# Shaping a nanobody against a Trm112 family protein

The target is a Trm112 family protein from Nitrospirota, possibly a single domain of it. The site considered here spans strands, neighbouring loops and helices, and mixes nonpolar with charged side chains.

Target sequence: MRPENTSTGKGEIAADLLAILCCPETKQEVCLLDQTIVERLNKRISKGELKTKGGRPVTEQIDGGLLRTDRTVAYPIRDQIPIMLIEEGIILEKSDLSSI

Starting nanobody (VHH): EVQLVESGGGLVQPGGSLRLSCAASGFTFSVYMMSWVRQAPGKGLEWVATISHGSSYIDYVDSVKGRFTISRDNAKKSLYLQMNSLRAEDTAVYYCAKGVGYDNNYGSRGQGTLVTVSS

Backbone model:
């Protein structure tokens, strides 16, 4: 058995790793964010508009994200490392996920 | 490049069943939510169903609940829609889409497969 598409980008993770990850707060599944959404979030990060669940502004760009299935929180991925800490969860608005 | 190829559409009578399939390639299928969307003749896109990568989250538009079942096989990079108790209102082109539900990210979808429900 070979792993499905080993990660090649900084914002990606291996499928085998994703299969064992969940939200540390709610235990919900997490799914990989599409890169167009990551780009949109990074624009808001540059403007200081995003906050973590810990109450602090997000100040560093992200390479990817892991979206909790309720679509309200994403955990950052930086350099292929998922940051699975409750206080680092990025609070999302519905418009962050819209194709508009 | 992302490729999604839908199949399994056809002509059926009201009350009949169809199973749609979607073959995915060009991306890591097993890490994304996947959705079915449809477009009735002369109308806009309507979200139908979404499934998480591990299948623990599944949601449907109200009009198909209890009749349609979304599923996936990550090893085969395939998404499915079992459609039972079909009605004339289900007539549409059905598209497999990479991404979450609602109006998010429907730009990555296949060519579609036509389902016609007619007496």
């Amino acid at each position: 058995m070979r792993p499905e598409n080993t990660s090649t980008g900084k914002g990606e993770i291996a499928a085998d790793l994703l299969a064992i990850l969940c939200c540390p707060e709610t235990k919900q599944e997490v799914c990989l964010l599409d890169q167009t959404i990551v780009e949109r979030l990074n624009k808001r990060i540059s403007k200081g508009e995003l906050k973590t669940k810990g109450g602090r502004p997000v100040t560093e760009q992200i390479d990817g994200g892991l979206l909790r299935t309720d679509r309200t929180v994403a955990y950052p991925i930086r350099d292929q490392i998922p940051i699975m800490l409750i206080e680092e969860g990025i609070i999302l608005e519905k418009s962050d996920l819209s194709s508009i | 490049e992302v490729q999604l190829v839908e199949s399994g559409g056809g002509l059926v009578q009201p009350g009949g069943s169809l199973r749609l399939s979607c073959a995915a390639s060009g991306f890591t299928f097993s890490v994304y939510m996947m959705s079915w969307v449809r477009q009735a003749p002369g109308k806009g896109l309507e979200w139908v169903a979404t499934i998480s990568h591990g299948s623990s989250y599944i949601d449907y538009v109200d009009s198909v609940k209890g009749r349609f079942t979304i599923s996936r096989d990550n090893a085969k990079k395939s998404l499915y829609l079992q459609m039972n108790s079909l009605r004339a209102e289900d007539t549409a082109v059905y598209y497999c889409a990479k991404g979450v539900g609602y109006d998010n990210n429907y730009g990555s979808r296949g060519q579609g497969t036509l389902v016609t429900v007619s007496s």

All structures and binding effects here, however plausible, are computed rather than measured. Residues are numbered sequentially along each chain, not by an antibody scheme. Each round tests a mutation in the nanobody's binding loops (CDRs) against the reference, the best design so far.

## The base of CDR3

Problem 1. Is the G99A variant predicted to bind more strongly?

Solution. Yes, and it becomes the reference. The starting nanobody cannot be placed reliably on the target, whereas this variant can. A99 makes no consistent target contact, so the benefit is probably indirect: alanine, less flexible than glycine, may steady CDR3.

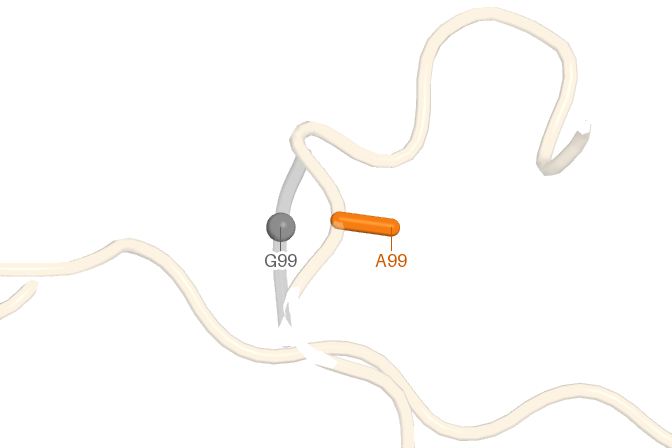
G99A, with the old side chain gray and the new orange; target residues, blue in other close-ups, are too distant to appear. The close-ups each come from a single predicted structure, whose polar contacts are dashed; only those that persist from model to model count as bonds in the text.

## CDR1 and CDR2

Problem 2. Does S52Y favour or disfavour predicted binding?

Solution. It strongly disfavours it, and the reference stands. S52 in CDR2 hydrogen-bonds to target E29; with tyrosine, no reliable binding arrangement emerges. The large ring probably cannot fit where serine's small hydroxyl meets the carboxylate.

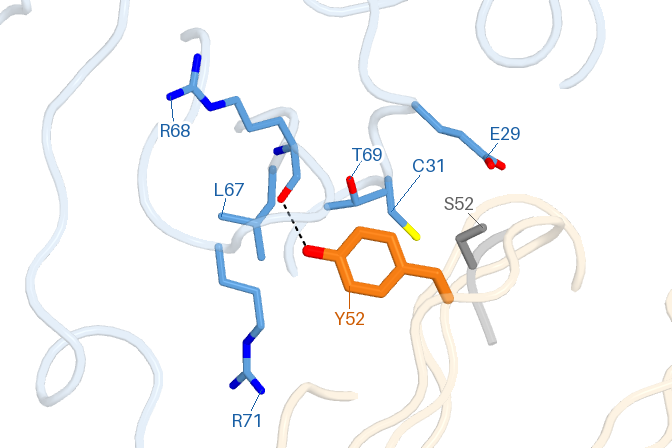
S52Y beside target E29, C31, T69 and R71.

Problem 3. Compared with the reference, does M33Q improve binding?

Solution. No, predicted binding declines sharply, so methionine stays. M33 in CDR1 rests against target C31 and T69, while the glutamine variant has no dependable placement. A polar amide may be a poor substitute for a nonpolar side chain on this patch.

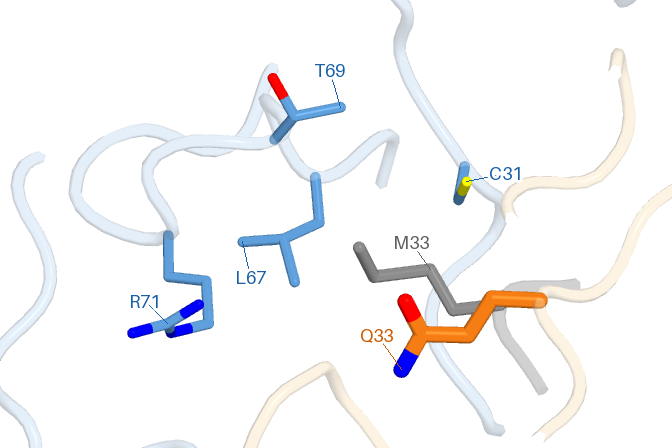
M33Q with target C31, L67, T69 and R71.

Problem 4. S52H: good idea or bad idea for binding?

Solution. Bad idea; predicted binding drops, and serine stays. In place of a complex with S52 bonded to target E29, the model again gives an uncertain arrangement. Both rings tried here fare poorly, suggesting that space is tight.

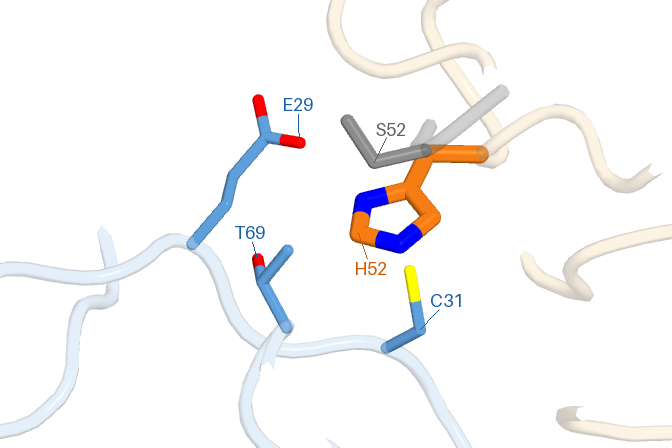
S52H near target E29, C31 and T69.

Problem 5. With Y32M, would the nanobody hold the target more firmly?

Solution. No, less firmly in the model, so the mutation is dropped. Tyrosine and methionine at this CDR1 position both lie against target L32, so the contacts do not explain the loss. A flat, rigid ring may support the packing better than a flexible chain.

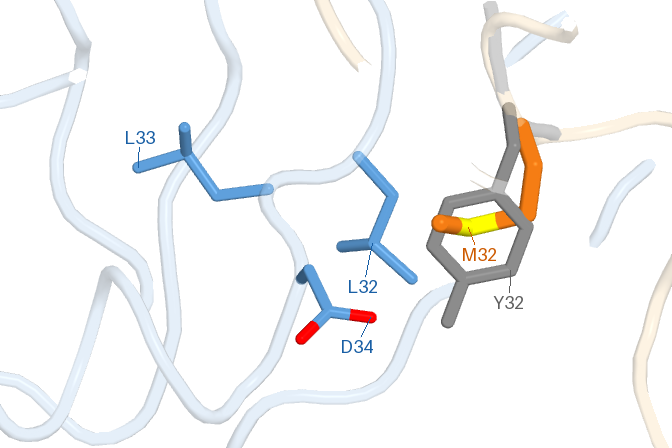
Y32M alongside target L32, L33 and D34.

Problem 6. Is the H53R variant a stronger binder?

Solution. Yes, it is predicted to be stronger and becomes the reference. H53 in CDR2 contacts target L18 and C31 and hydrogen-bonds to the backbone of target V30. Arginine gives up that bond but extends the packing to target A19, E29 and V30, keeping the bond from its own backbone to E29.

Elsewhere, binder M33 gains contact with target R71, and binder Y102 with target L97. Arginine's reach probably helps, and its positive charge may suit the acidic target E29.

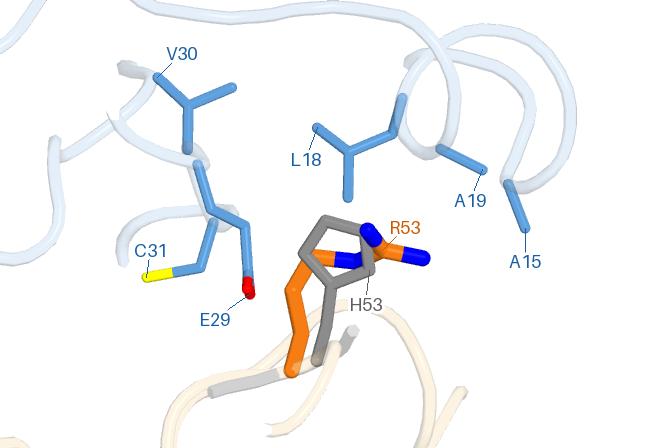
H53R among target L18, A19, E29, V30 and C31.

## CDR3 and neighbouring CDR1

Problem 7. Does D103N favour or disfavour binding?

Solution. It does neither in the prediction, and the reference is unchanged. D103 in CDR3 leans on target S98, whereas asparagine finds no lasting partner. Binder R53 gains a salt bridge to target E29 but loses contact with target A19. The negative charge at 103 appears dispensable.

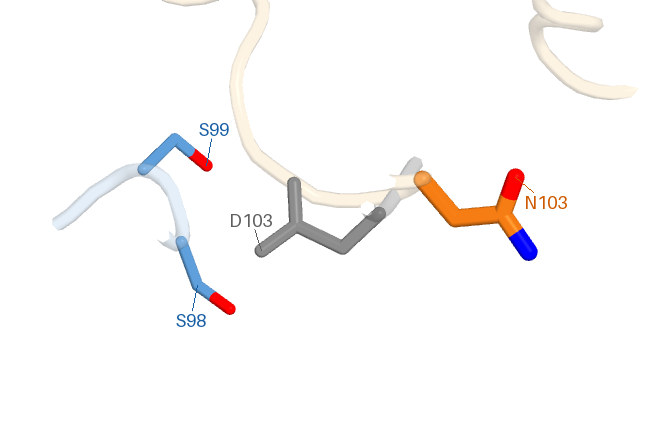
D103N next to target S98 and S99.

Problem 8. Relative to the reference, has binding improved in the Y32F version?

Solution. No, predicted binding is on a par, and tyrosine is retained. Phenylalanine preserves the CDR1 contact with target L32, although binder Y102 loses touch with target L97. Taken with Y32M, this suggests that the ring matters more than its hydroxyl.

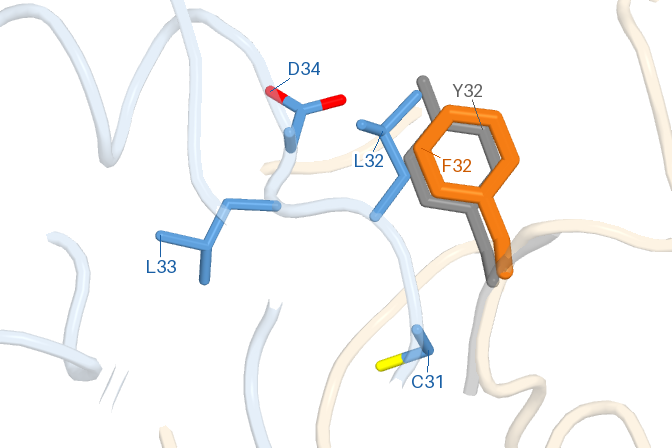
Y32F with target C31, L32, L33 and D34.

Problem 9. Is N105Y a good or a bad idea for binding?

Solution. A bad one; computed binding falls, and asparagine stays. N105 in CDR3 only grazes target S99 and I100, and tyrosine makes no consistent contact. Binder N104 picks up target S98, but binder D103 loses it and binder Y102 loses target L97. The bulky ring may rearrange the loop.

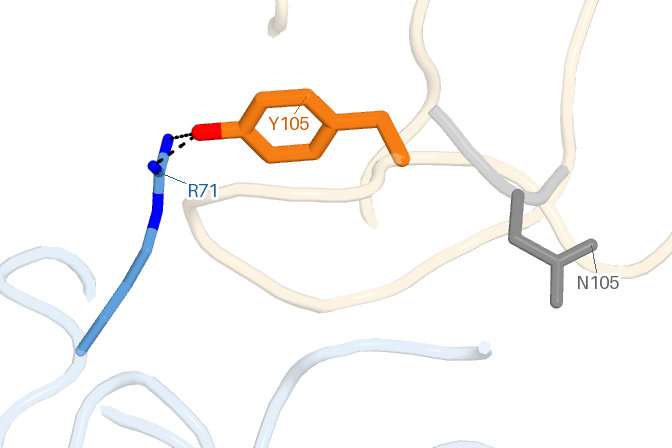
N105Y and target R71, with the old binder overlaid on the new pose.

Problem 10. Would A99L give the nanobody a firmer hold?

Solution. No, the expected hold is weaker, so alanine remains. Neither side chain steadily touches the target, but other contacts disappear: binder M33 with target T69, binder Y57's packing against target R71, and binder V100's backbone hydrogen bond to that arginine. Alanine may be enough to steady CDR3, while leucine crowds its neighbours.

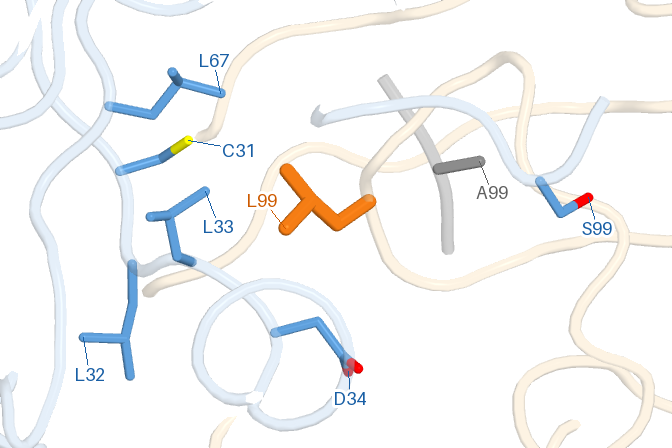
A99L with target C31, L32, L33, D34 and L67.

Problem 11. Is the Y102S variant a stronger binder?

Solution. No, it is predicted to be weaker and is set aside. Y102 in CDR3 lies against target R71, K94 and L97. Serine maintains none of these contacts, and binder R53 also loses target A19. A broad ring probably suits the leucine and the hydrocarbon stems of arginine and lysine.

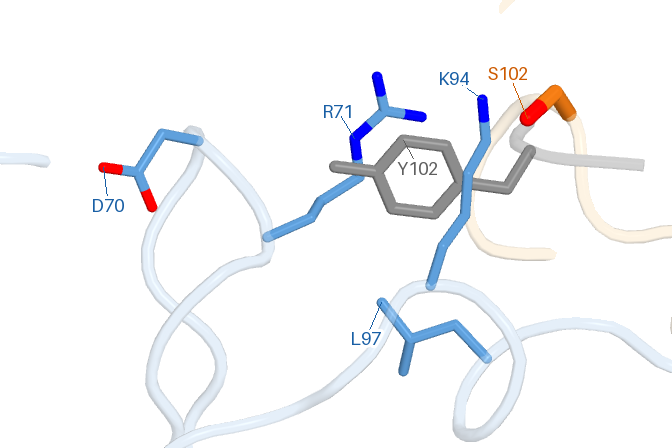
Y102S near target D70, R71, K94 and L97.

Problem 12. Does K98H work for or against binding?

Solution. Against it, according to the model, so lysine is kept. K98, at the base of CDR3, forms a salt bridge with target D34, which the shorter, mostly neutral histidine only brushes. Binder M33 and Y57 also lose their contacts with target R71, including Y57's hydrogen bond. Both reach and positive charge probably matter here.

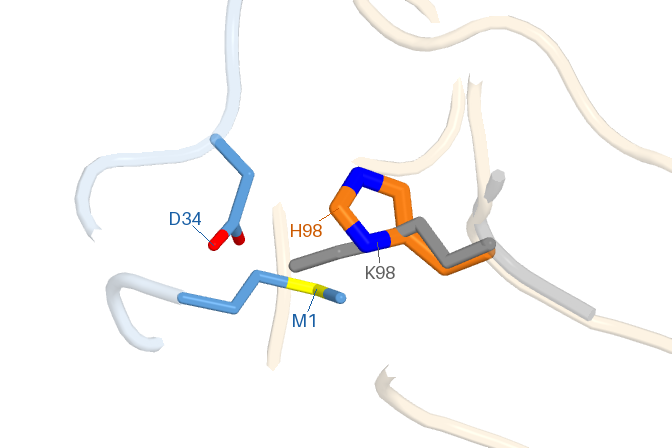
K98H with target M1 and D34.

Problem 13. Does the Y102D version bind better than the reference?

Solution. No, modelled binding declines, and tyrosine stays. Aspartate gives up the ring's packing against target R71, K94 and L97 and forms no stable contact of its own, despite the basic residues in that group. As with serine, the missing ring surface is the likely cause.

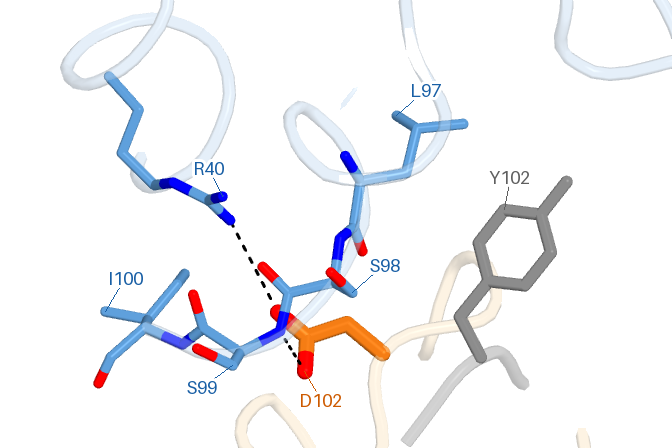
Y102D with target R40, L97, S98, S99 and I100, the old binder superimposed on the new pose.

Problem 14. D103G: good idea or bad idea for binding?

Solution. Good idea; predicted affinity rises, and this variant becomes the reference. Aspartate sits against target S98, while glycine merely skims target S98 and S99, so the contacts do not account for the gain. Since asparagine changes little, backbone freedom or reduced bulk is a likelier reason than removal of charge.

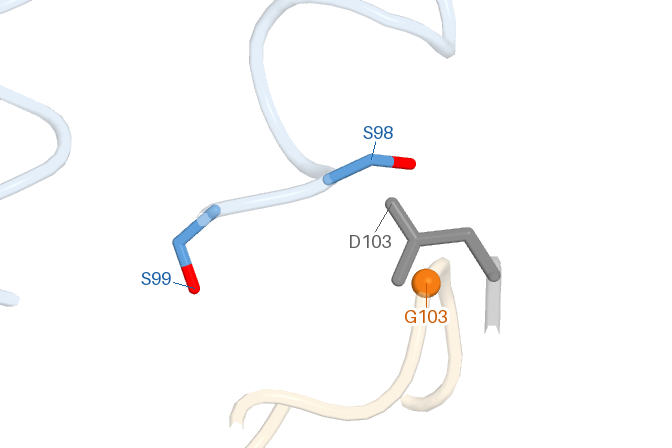
D103G beside target S98 and S99.

Problem 15. With G103L, would the nanobody grip more firmly?

Solution. No, less firmly by prediction, so glycine is carried forward. Leucine turns a glancing touch into packing against target S98, but binder Y102 loses target L97. Aspartate, asparagine and leucine all trail glycine, consistent with a loop that prefers flexibility or free space here.

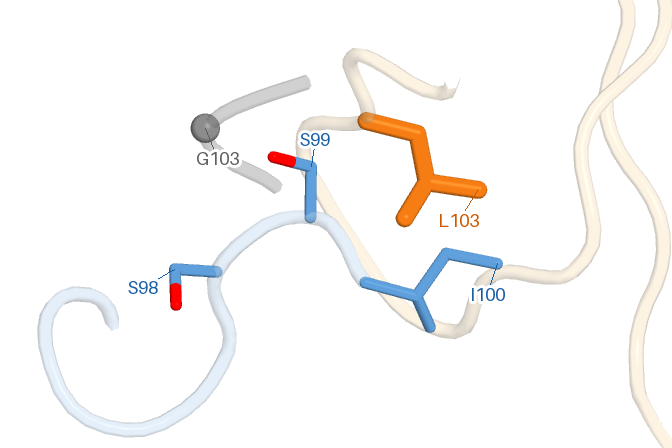
G103L with target S98, S99 and I100, the old binder overlaid on the new pose.

Problem 16. Is the V100F variant a stronger binder?

Solution. No, it is computed to be weaker, and valine stays. V100 in CDR3 contacts target L67 and hydrogen-bonds through its backbone to target R71. Phenylalanine keeps both and adds target L33 and L97, yet binder M33 loses its packing against target T69, as does binder R53 against target E29. The larger ring may gain local contact by nudging the other loops away.

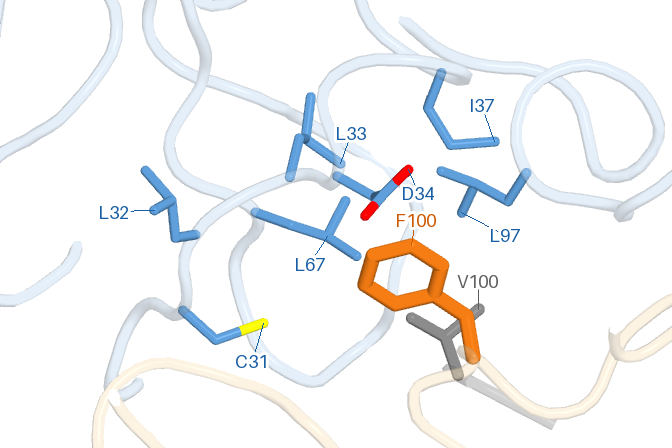
V100F among target L32, L33, L67 and L97.

## The whole interface

The best design overall is G99A+H53R+D103G. It is predicted to bind far better than the starting nanobody, and its interface is modelled with confidence.

Final nanobody: EVQLVESGGGLVQPGGSLRLSCAASGFTFSVYMMSWVRQAPGKGLEWVATISRGSSYIDYVDSVKGRFTISRDNAKKSLYLQMNSLRAEDTAVYYCAKAVGYGNNYGSRGQGTLVTVSS

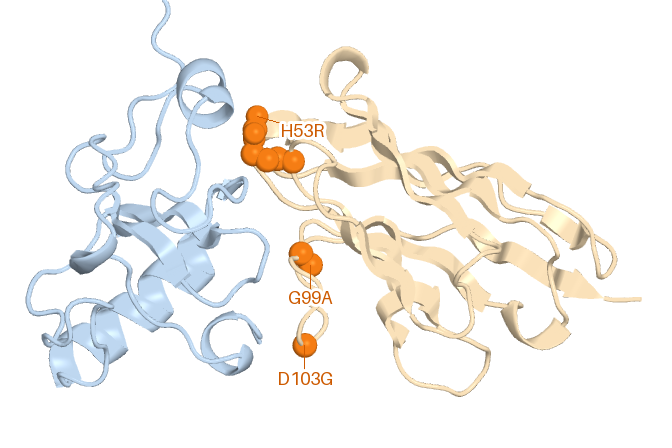
The final complex, with the target pale blue, the binder pale orange and the side chains that differ from the start as orange spheres.

## What this target wants from a binder

In CDR1, the predictions favour nonpolar packing. Binder V31 meets target A15, L18 and L32 and shares a backbone hydrogen bond with L32. An aromatic ring at binder position 32 also covers target L32, while methionine at 33 rests against target C31, T69 and R71.

In CDR2, they favour hydrogen bonds around target E29, supplied by binder S52, R53, G54 and S56. Position 52 does best with small serine, and 53 with long arginine, which reaches target L18 and A19. Binder Y57 lies against target T69 and R71 and hydrogen-bonds to the latter.

In CDR3, they favour positively charged K98 opposite target D34, compact V100 against target L67, and aromatic Y102 across target R71, K94 and L97. Alanine at binder position 99 and glycine at 103 help with little direct contact, probably by shaping the loop.

The predictions argue against rings at binder position 52, glutamine at 33, histidine at 98, removing the ring at 32 or 102, and extra bulk at 99, 100, 103 or 105. A larger side chain is worth judging by the contacts lost elsewhere as well as those it adds.